Target, a DUF1398 domain-containing protein from Streptococcus: MNFKKRELSLTNLIGFRLELNPQATFFERLISDSKRFKLQMIQNGFYADGPIFYSYNPMKTVQDVLVFTTVGNKLEIKGENTSGIFFQESLNFTTDFYYRHYNQEEPIPYEEIEKEISKLGFKLVNIIHVVLDLYGDHVIDMYCEVEKD

Starting antibody Fv: VH: QVQLQQSGPGLVKPSQTLSLTCGISGDSISNTDNEWNWLRQSPSRGLEWLGRTFYYSRWDNDYAVSMKSRITINPDTSRNQFSLQLNSVTPEDTAVYYCARENISADDDTPFTIDVWGRGTLVTVSS VL: QSVLTQPPSASGTPGQRVTISCSGSSSDSIFMVFNWYQQVPGKPPKLLIYYNKNRPSGVSDRFSGSKSGTSASLAISGLQSEDEADYYCEALFFTAGNLVFGGGTKLTVL

Backbone model:
């Protein structure tokens, strides 16, 4: 498994939070549900200019999953209830543990990723997944967040 | 052009399973621009969403929280239809049941709406 | 119970303007998206307004929708006897899976 160094720089994030139990079909369901989220968000006047992202710790039994995208219009929220939806001005993240998953018929190898990170003296605490559509094929970029162990 | 044809018994005894079927003509149940819903309507509860089945990369379901313990919605791609099963019915389940198509395509006139309704099936739960 | 509250009835005379409210709670997201359905007795519901204010093809411009935060309003101007029906609001949330309807408003044209 070959990790690479990558930087993720995002502005004007909008998203929501899910609590899910991890399963073999978890990713496929999240892709289908995020299509609905993106379409509904556009209809609320947000101009999505990025892919779908989702972020969680795959090593936990119960998952708090953040699902988000980026928008082209600057967001201002002033004291109104936005329950269930989060807004974030920016996200800047650099990692030495970037991995691209090409094969959608195979599950993401979370256990192998965690094992290789552990061999290097780190603990996996989160992965930011980027859902990319490359000529009708879905490719998943993974930006792994680690702590020294 | 797209039509939904409902079928199933109109009388069900308490504690039994309510079973309804919705046939689709003029569209495919596997169309990823649409989701396939069941709703019901009664004088006491008004219009109530029960759940849906849909296909993106695989078949999946969403169910109303109040119904999750009793409801099953299944696609049948070979017959281009989808079904509702509601277990352990009581007289409070007496209602007109509708199947409905939900459009989620931004390319349609009415995205994110229920744009096709079945005619409805009155189901009475009584001994 | 529904999270959307509508008045159970409304009335007006021909030519009047009538409004029907649909209220979510203070705990709901201000980014709720509202649709409205008209149901003539004996028929299934028909889409009347989508995404707060848009009219599908074939719906008269006498019908208009608006939203403020977690509340929506349907207005019917130039009221006609054919407008006598049940009216339902629906809210779409950003979370997957849930369609929530109001209890419905029976409009009587006097």
């Amino acid at each position: 498994m070959n990790f690479k160094k990558r930087e993720l720089s995002l502005t004007n994030l909008i998203g929501f939070r899910l609590e899910l139990n991890p399963q073999a079909t978890f990713f496929e369901r999240l892709i289908s549900d995020s299509k609905r989220f993106k379409l509904q968000m556009i209809q609320n006047g947000f101009y999505a200019d990025g892919p779908i992202f989702y972020s969680y710790n795959p090593m936990k039994t119960v998952q708090d999953v953040l699902v988000f995208t980026t928008v082209g219009n600057k967001l201002e929220i002033k004291g109104e209830n936005t329950s269930g939806i989060f807004f974030q001005e920016s996200l800047n993240f650099t990692t030495d543990f970037y991995y691209r998953h090409y094969n959608q018929e195979e599950p993401i190898p979370y256990e192998e990723i965690e094992k290789e990170i552990s061999k290097l003296g780190f603990k996996l605490v989160n992965i930011i997944h980027v859902v990319l559509d490359l000529y009708g094929d879905h490719v998943i970029d993974m930006y792994c967040e680690v702590e020294k162990d | 052009q797209v039509q939904l044809q409902q079928s199933g018994p109109g009388l069900v005894k308490p504690s039994q399973t309510l079973s309804l079927t919705c046939g689709i003509s003029g569209d495919s149940i596997s169309n990823t621009d649409n989701e396939w819903n069941w709703l019901r309507q009664s004088p006491s509860r008004g219009l109530e969403w029960l759940g849906r089945t849909f296909y993106y990369s695989r078949w999946d379901n969403d169910y109303a929280v109040s119904m999750k313990s009793r409801i099953t919605i299944n696609p049948d791609t070979s017959r281009n239809q989808f079904s509702l099963q509601l277990n352990s019915v009581t007289p409070e389940d007496t209602a007109v049941y509708y199947c409905a198509r939900e459009n989620i395509s931004a390319d349609d006139d009415t995205p994110f709406t229920i744009d096709v309704w079945g005619r409805g099936t009155l189901v009475t739960v009584s001994s | 119970q529904s999270v959307l509250t509508q008045p159970p009835s409304a009335s007006g005379t021909p030519g009047q303007r009538v409004t029907i409210s649909c209220s979510g709670s203070s705990s709901d997201s201000i980014f709720m998206v509202f649709n409205w359905y008209q149901q003539v007795p004996g028929k299934p519901p028909k889409l009347l307004i989508y995404y707060n204010k848009n009219r599908p093809s074939g719906v008269s411009d006498r019908f208009s929708g608006s939203k403020s935060g977690t509340s929506a309003s349907l207005a019917i101007s130039g009221l006609q006897s054919e407008d006598e029906a049940d009216y339902y609001c629906e809210a779409l949330f950003f979370t997957a899976g849930n369609l929530v309807f109001g209890g419905g408003t029976k409009l009587t044209v006097l």

The site combines a helical stretch of the target, from E28 to N44, with hydrophobic residues such as F16, F46 and I85 and a loop around T82. Numbering is sequential along each chain. All structures and outcomes here are computed, and none rests on a binding measurement. Each design edits the parent sequence, meaning the best one so far.

Design 1 makes heavy-chain R52→K, Y56→H and R58→S in CDR-H2. R52 lies near the like-charged target R36, Y56 rests on target S32, and R58 hydrogen-bonds to target T25. Computed binding is about the same, and the edits are dropped. K52 retains the like-charge pairing, H56 meets target E28, and S58 grazes T25. A new hydrogen bond from heavy-chain S57 to E28 may offset the lost one.

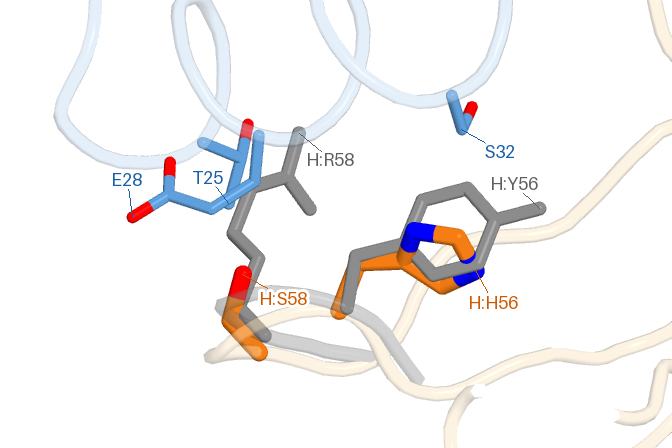
Heavy-chain Y56→H and R58→S, with old side chains gray, new ones orange, and target T25, E28 and S32 blue. Here and below, any dashes link polar atoms that lie close in one sampled model; a bond that most other predictions lack is treated as absent in the text.

Design 2 makes heavy-chain F54→P, at a CDR-H2 position without stable target contact. The edit is predicted to improve binding and is kept. Proline only brushes target R29, but heavy-chain Y56 now leans on R29, and heavy-chain D60 replaces R58 in hydrogen-bonding to target T25. Proline may act by restricting the loop's shape.

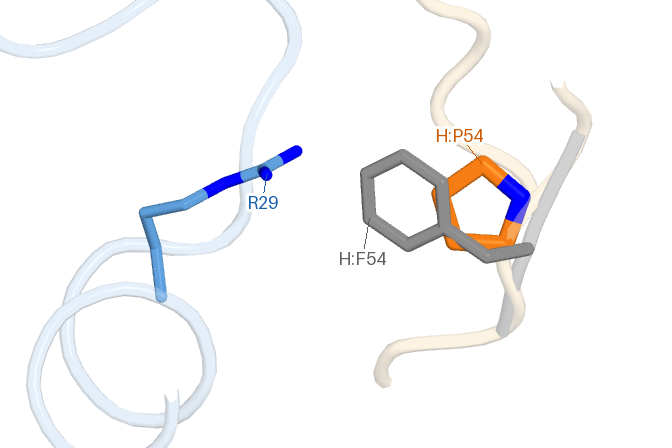
Heavy-chain F54→P with target R29.

Design 3 makes light-chain M32→L in CDR-L1, where methionine has no consistent target partner. It is predicted to be harmless but offers no gain, and is not kept. Leucine skims target Q40 and N44, probably too lightly to matter.

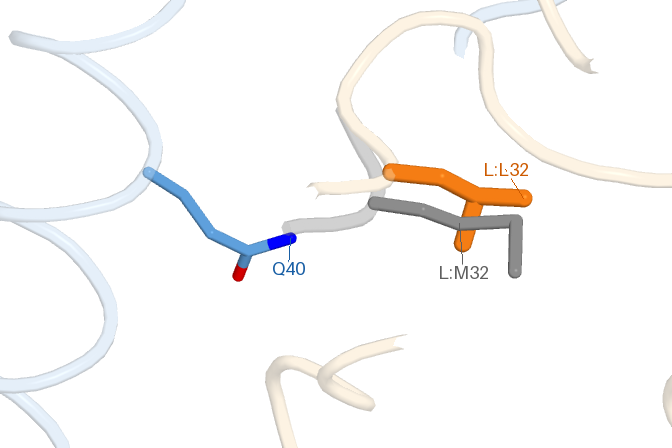
Light-chain M32→L with target Q40.

Design 4, heavy-chain D60→N, neutralizes the CDR-H2 aspartate that hydrogen-bonds to target T25. It underperforms in silico and is discarded. The complex cannot be modelled reliably, so contacts do not explain the decline.

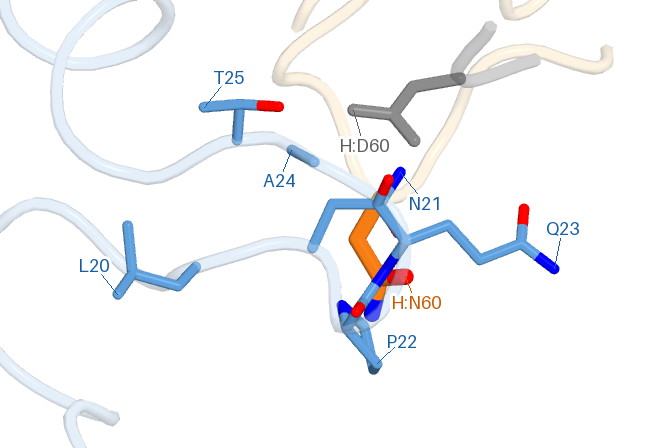
Heavy-chain D60→N, overlaid on the parent's pose, with target L20 through T25.

Design 5 combines light-chain M32→L, L92→F and T95→S. M32 lacks a stable contact, while in CDR-L3 the L92 backbone hydrogen-bonds to target Q40 and T95 rests on target F16. Computed binding goes up sharply, and this becomes the parent sequence. F92 lies against target R36, L32 touches target S83 and makes a backbone hydrogen bond to target N44, and S95 grazes target T82 through G84. Light-chain S26, S27 and D28 also gain contacts with that target loop. An aromatic face suits arginine's flat, charged group, although the gain cannot be assigned to one edit.

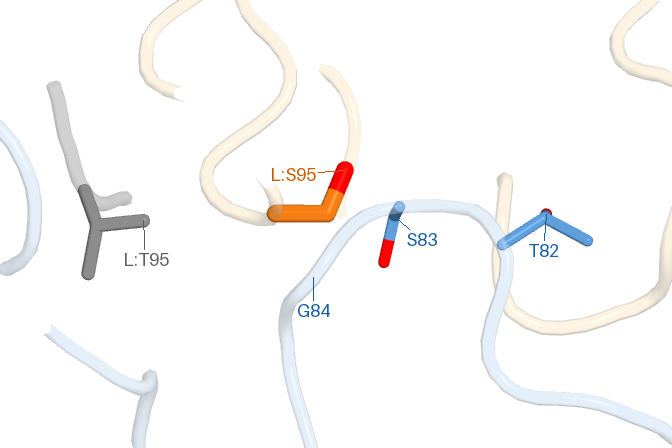
Light-chain T95→S with target T82, S83 and G84.

Design 6, light-chain F92→S, replaces the ring on target R36 with a small polar group. It is expected to reduce affinity greatly and is rejected. Serine scarcely reaches target R36 or Q40, and the recent contacts of light-chain S26, S27 and D28 disappear. The ring probably both covers the arginine and helps seat the light chain.

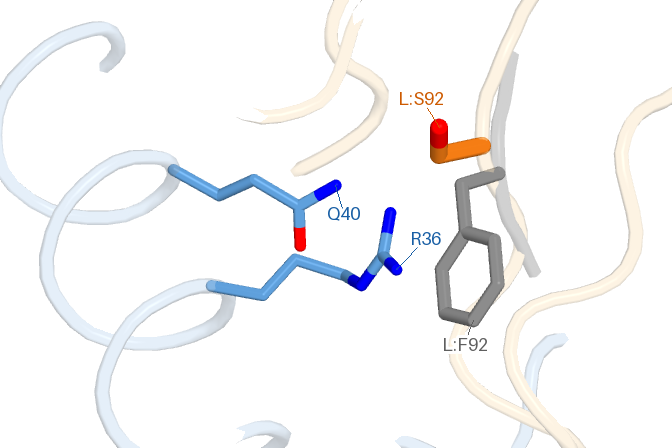
Light-chain F92→S with target R36 and Q40.

Design 7 makes light-chain Y51→V and N54→G in CDR-L2, plus F93→G in CDR-L3. Y51 contacts target L39 and Q43, N54 brushes Q43, and F93 covers target T82 and S83. The set is predicted to be very harmful and is dropped. V51 keeps tyrosine's partners, G54 makes no lasting contact, and G93 offers a backbone hydrogen bond to target Q40 in a shifted pose. Lost packing and the flexibility of two glycines are plausible causes.

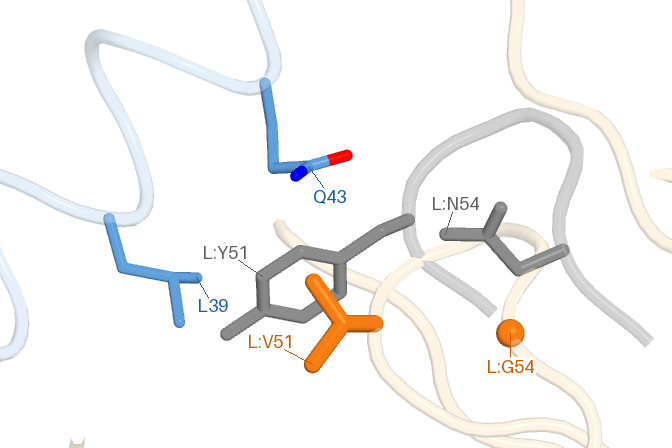
Light-chain Y51→V and N54→G with target L39 and Q43.

Design 8 joins heavy-chain F112→L in CDR-H3 with light-chain F92→S and F93→K. F112 touches target K35, R36 and L39, F92 shares R36, and F93 meets target T82 and S83. Computed binding goes down steeply, so the parent sequence stands. The antibody repositions, with L112 against target L39, Q40 and Q43, S92 hydrogen-bonded to Q40, and K93 grazing it. New polar contacts evidently do not replace the rings, though F92→S alone could account for a large loss.

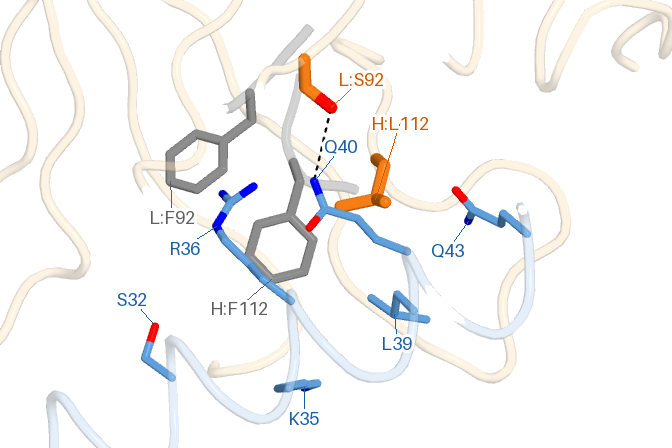
Heavy-chain F112→L and light-chain F92→S with target residues including R36, L39 and Q40.

Design 9 makes heavy-chain P54→H with light-chain I30→T and F94→I. P54 has no stable contact, I30 engages target N44 and I77, and F94 nestles among target F16, R36, F37 and I85, its backbone bonded to target S83. The edits are predicted to impair binding and are discarded. In an altered pose, H54 stays unengaged, T30 only skims N44, and I94 keeps hydrophobic partners but loses R36 and the backbone bond. The smaller light-chain residues may fill the site less well.

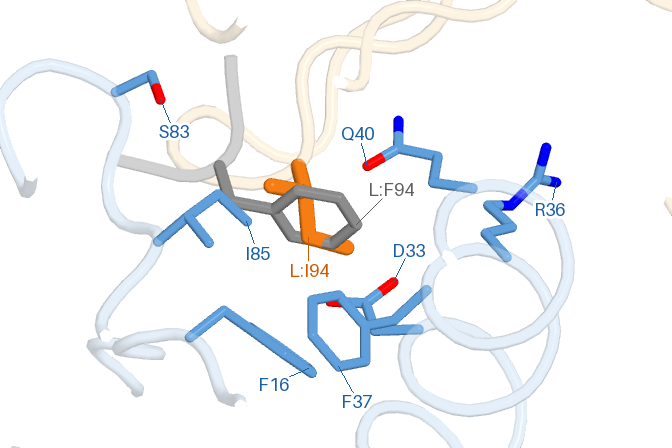
Light-chain F94→I with target residues including F16, F37 and I85.

Design 10 pairs heavy-chain S57→Q with light-chain F93→L. S57 hydrogen-bonds to target E28, and F93 rests on target T82 and S83. The pair underperforms in silico and is not kept. Q57 brushes target N21, A24 and T25, L93 falls out of contact, and heavy-chain D60 loses its salt bridge to target R29. Either edit could be responsible.

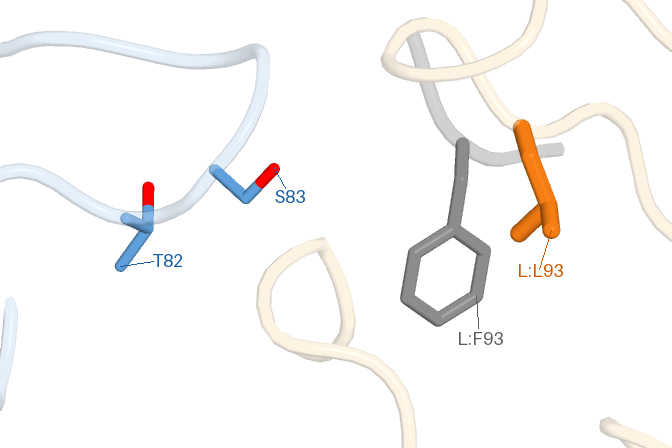
Light-chain F93→L with target T82 and S83.

Design 11 makes heavy-chain D60→Q with light-chain S26→N and S95→N. D60 bonds to target T25 and R29, S26 hydrogen-bonds to target T82, and S95 grazes the same loop. Predicted binding holds roughly level, and the parent sequence stays. Q60 hydrogen-bonds to the target backbone at E19 and N21, N26 disengages, and N95 pairs backbones with target S83. These gains may balance the losses, suggesting that the D60 salt bridge is replaceable.

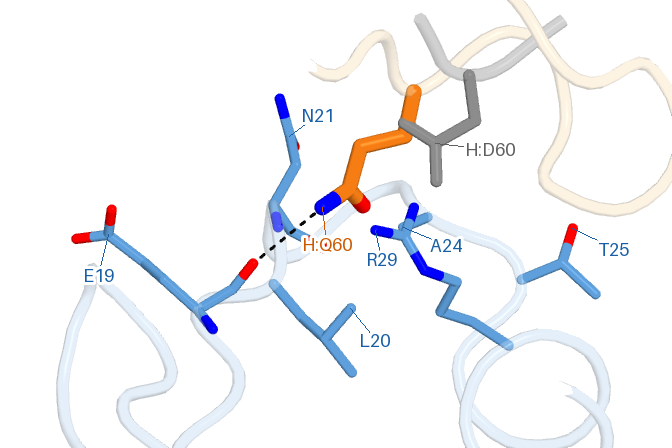
Heavy-chain D60→Q with target residues including E19, N21, T25 and R29.

Design 12, light-chain G97→S, adds a side chain at an unengaged CDR-L3 position. It is expected to leave affinity about unchanged and is set aside. Serine hydrogen-bonds to target R29 while light-chain L32 leaves target S83, possibly an even trade.

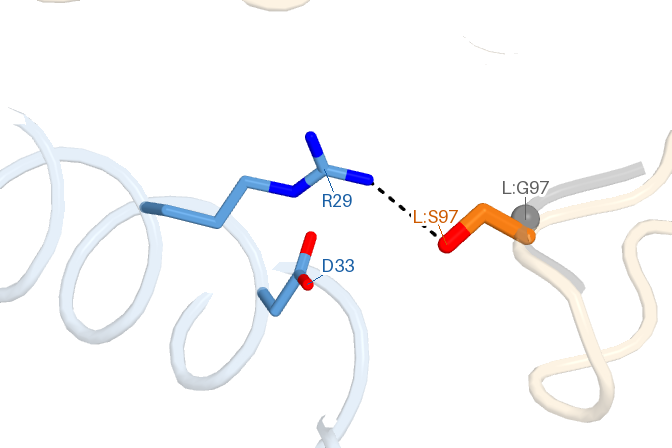
Light-chain G97→S with target R29 and D33.

Design 13 makes heavy-chain Y55→L in CDR-H2 and E102→I in CDR-H3. Y55 has no lasting contact, whereas E102 forms a salt bridge with target R36. The design outperforms the parent sequence in silico and replaces it. Neither new residue holds a target contact, but light-chain D28 gains a backbone hydrogen bond to target S83. The contacts explain little here; burying the glutamate may cost more than its salt bridge returns, but neither edit is tested alone.

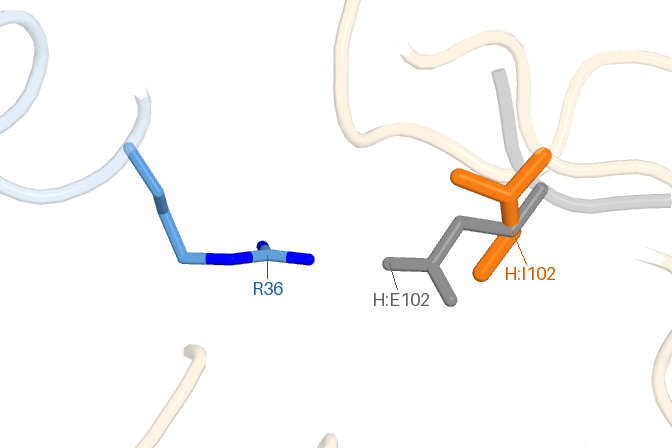
Heavy-chain E102→I with target R36.

Design 14 makes light-chain F31→V and F93→S. F31, in CDR-L1, sits among target I14, F46, L75, I77 and I85, and F93 covers target T82 and S83. The pair is predicted to impair binding severely and is rejected. Both replacements lose contact, as do several hydrogen-bonding groups of light-chain S26 and S27. The shorter side chains probably cannot reach the surfaces that the rings cover.

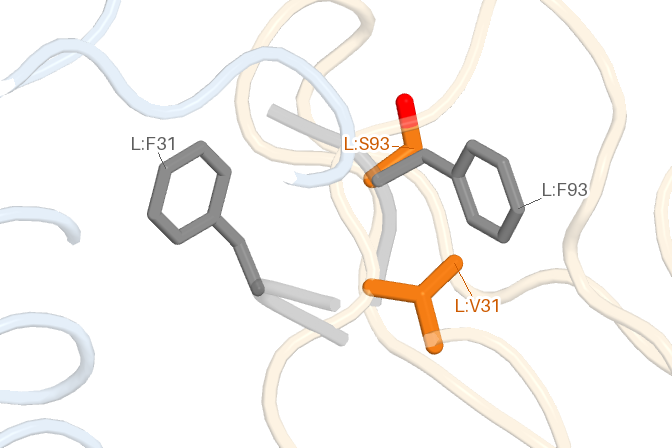
Light-chain F31→V and F93→S, with no target residue near enough to draw.

Design 15, heavy-chain P111→A, changes a CDR-H3 proline that brushes target L39. Computed binding hardly moves, and proline stays. Alanine makes the same glancing contact, suggesting that the ring matters little here.

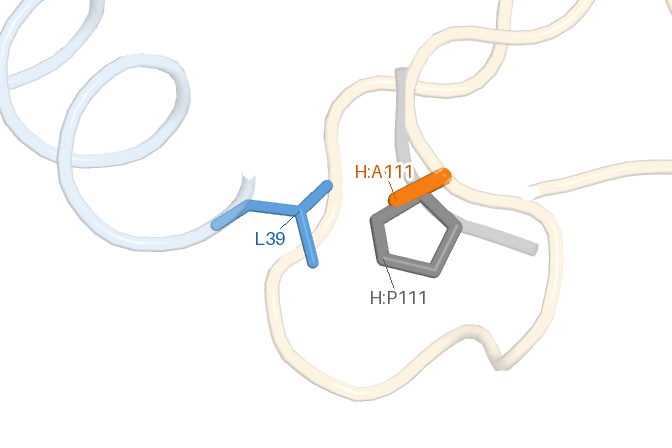
Heavy-chain P111→A with target L39.

Design 16 makes heavy-chain A106→D in CDR-H3 and light-chain N98→T in CDR-L3, where neither original residue has a stable target partner. The edits are predicted to be neutral and are not kept. D106 only grazes target K35, T98 stays unengaged, and CDR-L1 exchanges some contacts for others. The opposite charges probably meet too loosely to help.

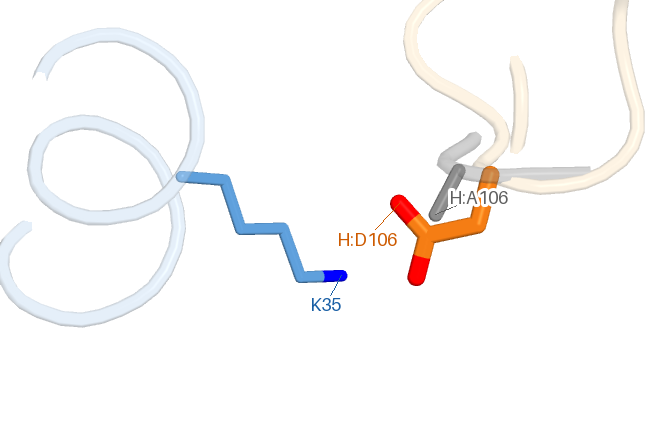
Heavy-chain A106→D with target K35.

Design 17 makes light-chain I30→A and F31→H. I30 touches target N44 and I77, and F31 occupies the hydrophobic cluster around target F46. Computed binding goes far down, and the edits are dropped. The pose changes, A30 loses contact, and H31 retains only F46. Polar histidine likely suits this cluster poorly, and shortening I30 may add to the loss.

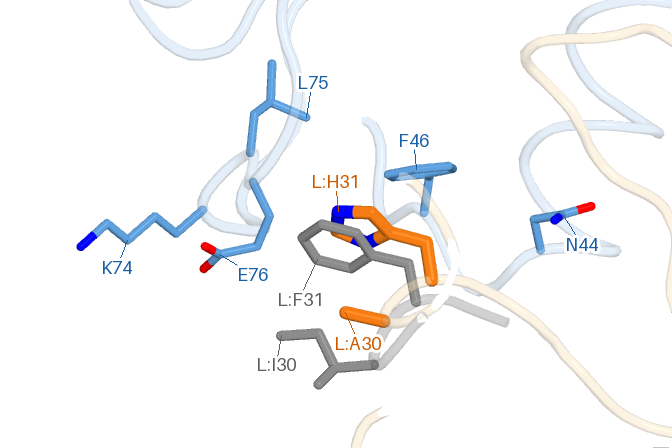
Light-chain I30→A and F31→H with target residues including N44, F46 and L75.

The best overall is design 13, which is predicted to bind far better than the start and has a confidently modelled interface. It carries heavy-chain F54→P, Y55→L and E102→I, and light-chain M32→L, L92→F and T95→S.

Final sequence: VH: QVQLQQSGPGLVKPSQTLSLTCGISGDSISNTDNEWNWLRQSPSRGLEWLGRTPLYSRWDNDYAVSMKSRITINPDTSRNQFSLQLNSVTPEDTAVYYCARINISADDDTPFTIDVWGRGTLVTVSS VL: QSVLTQPPSASGTPGQRVTISCSGSSSDSIFLVFNWYQQVPGKPPKLLIYYNKNRPSGVSDRFSGSKSGTSASLAISGLQSEDEADYYCEAFFFSAGNLVFGGGTKLTVL

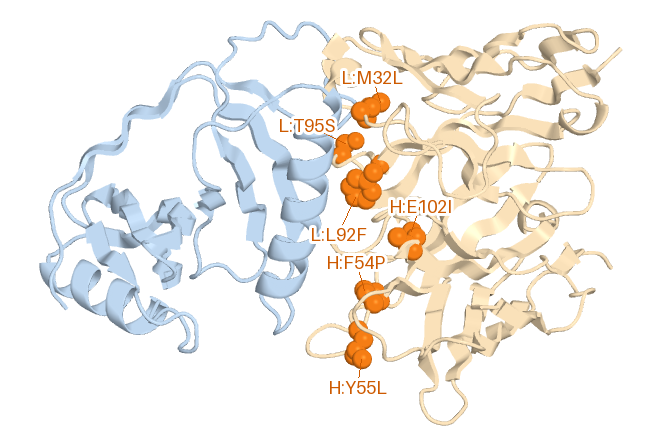
The final complex, with the target pale blue, the antibody pale orange, and side chains that differ from the start as orange spheres.

The predictions favor an interface carried by light-chain aromatic rings: F31 in the target cluster around F46 and I77, F92 on target R36, F93 on target T82 and S83, and F94 against target F16, F37 and I85. Only F92 is tested alone; evidence for the others comes from combined edits. Hydrophobic light-chain I30 and heavy-chain F112 extend this packing, while small polar residues at light-chain 26 to 28 hydrogen-bond to the target loop.

In the heavy chain, the predictions favor proline at 54 and the aliphatic pair L55 and I102, all with little direct contact. Aspartate suits position 60 beside target T25 and R29, where glutamine is tolerated in combination but asparagine alone is disfavored. Glancing contacts and an extra hydrogen bond bring no clear computed gain. The main thing to avoid is replacing the light-chain rings with smaller or polar side chains.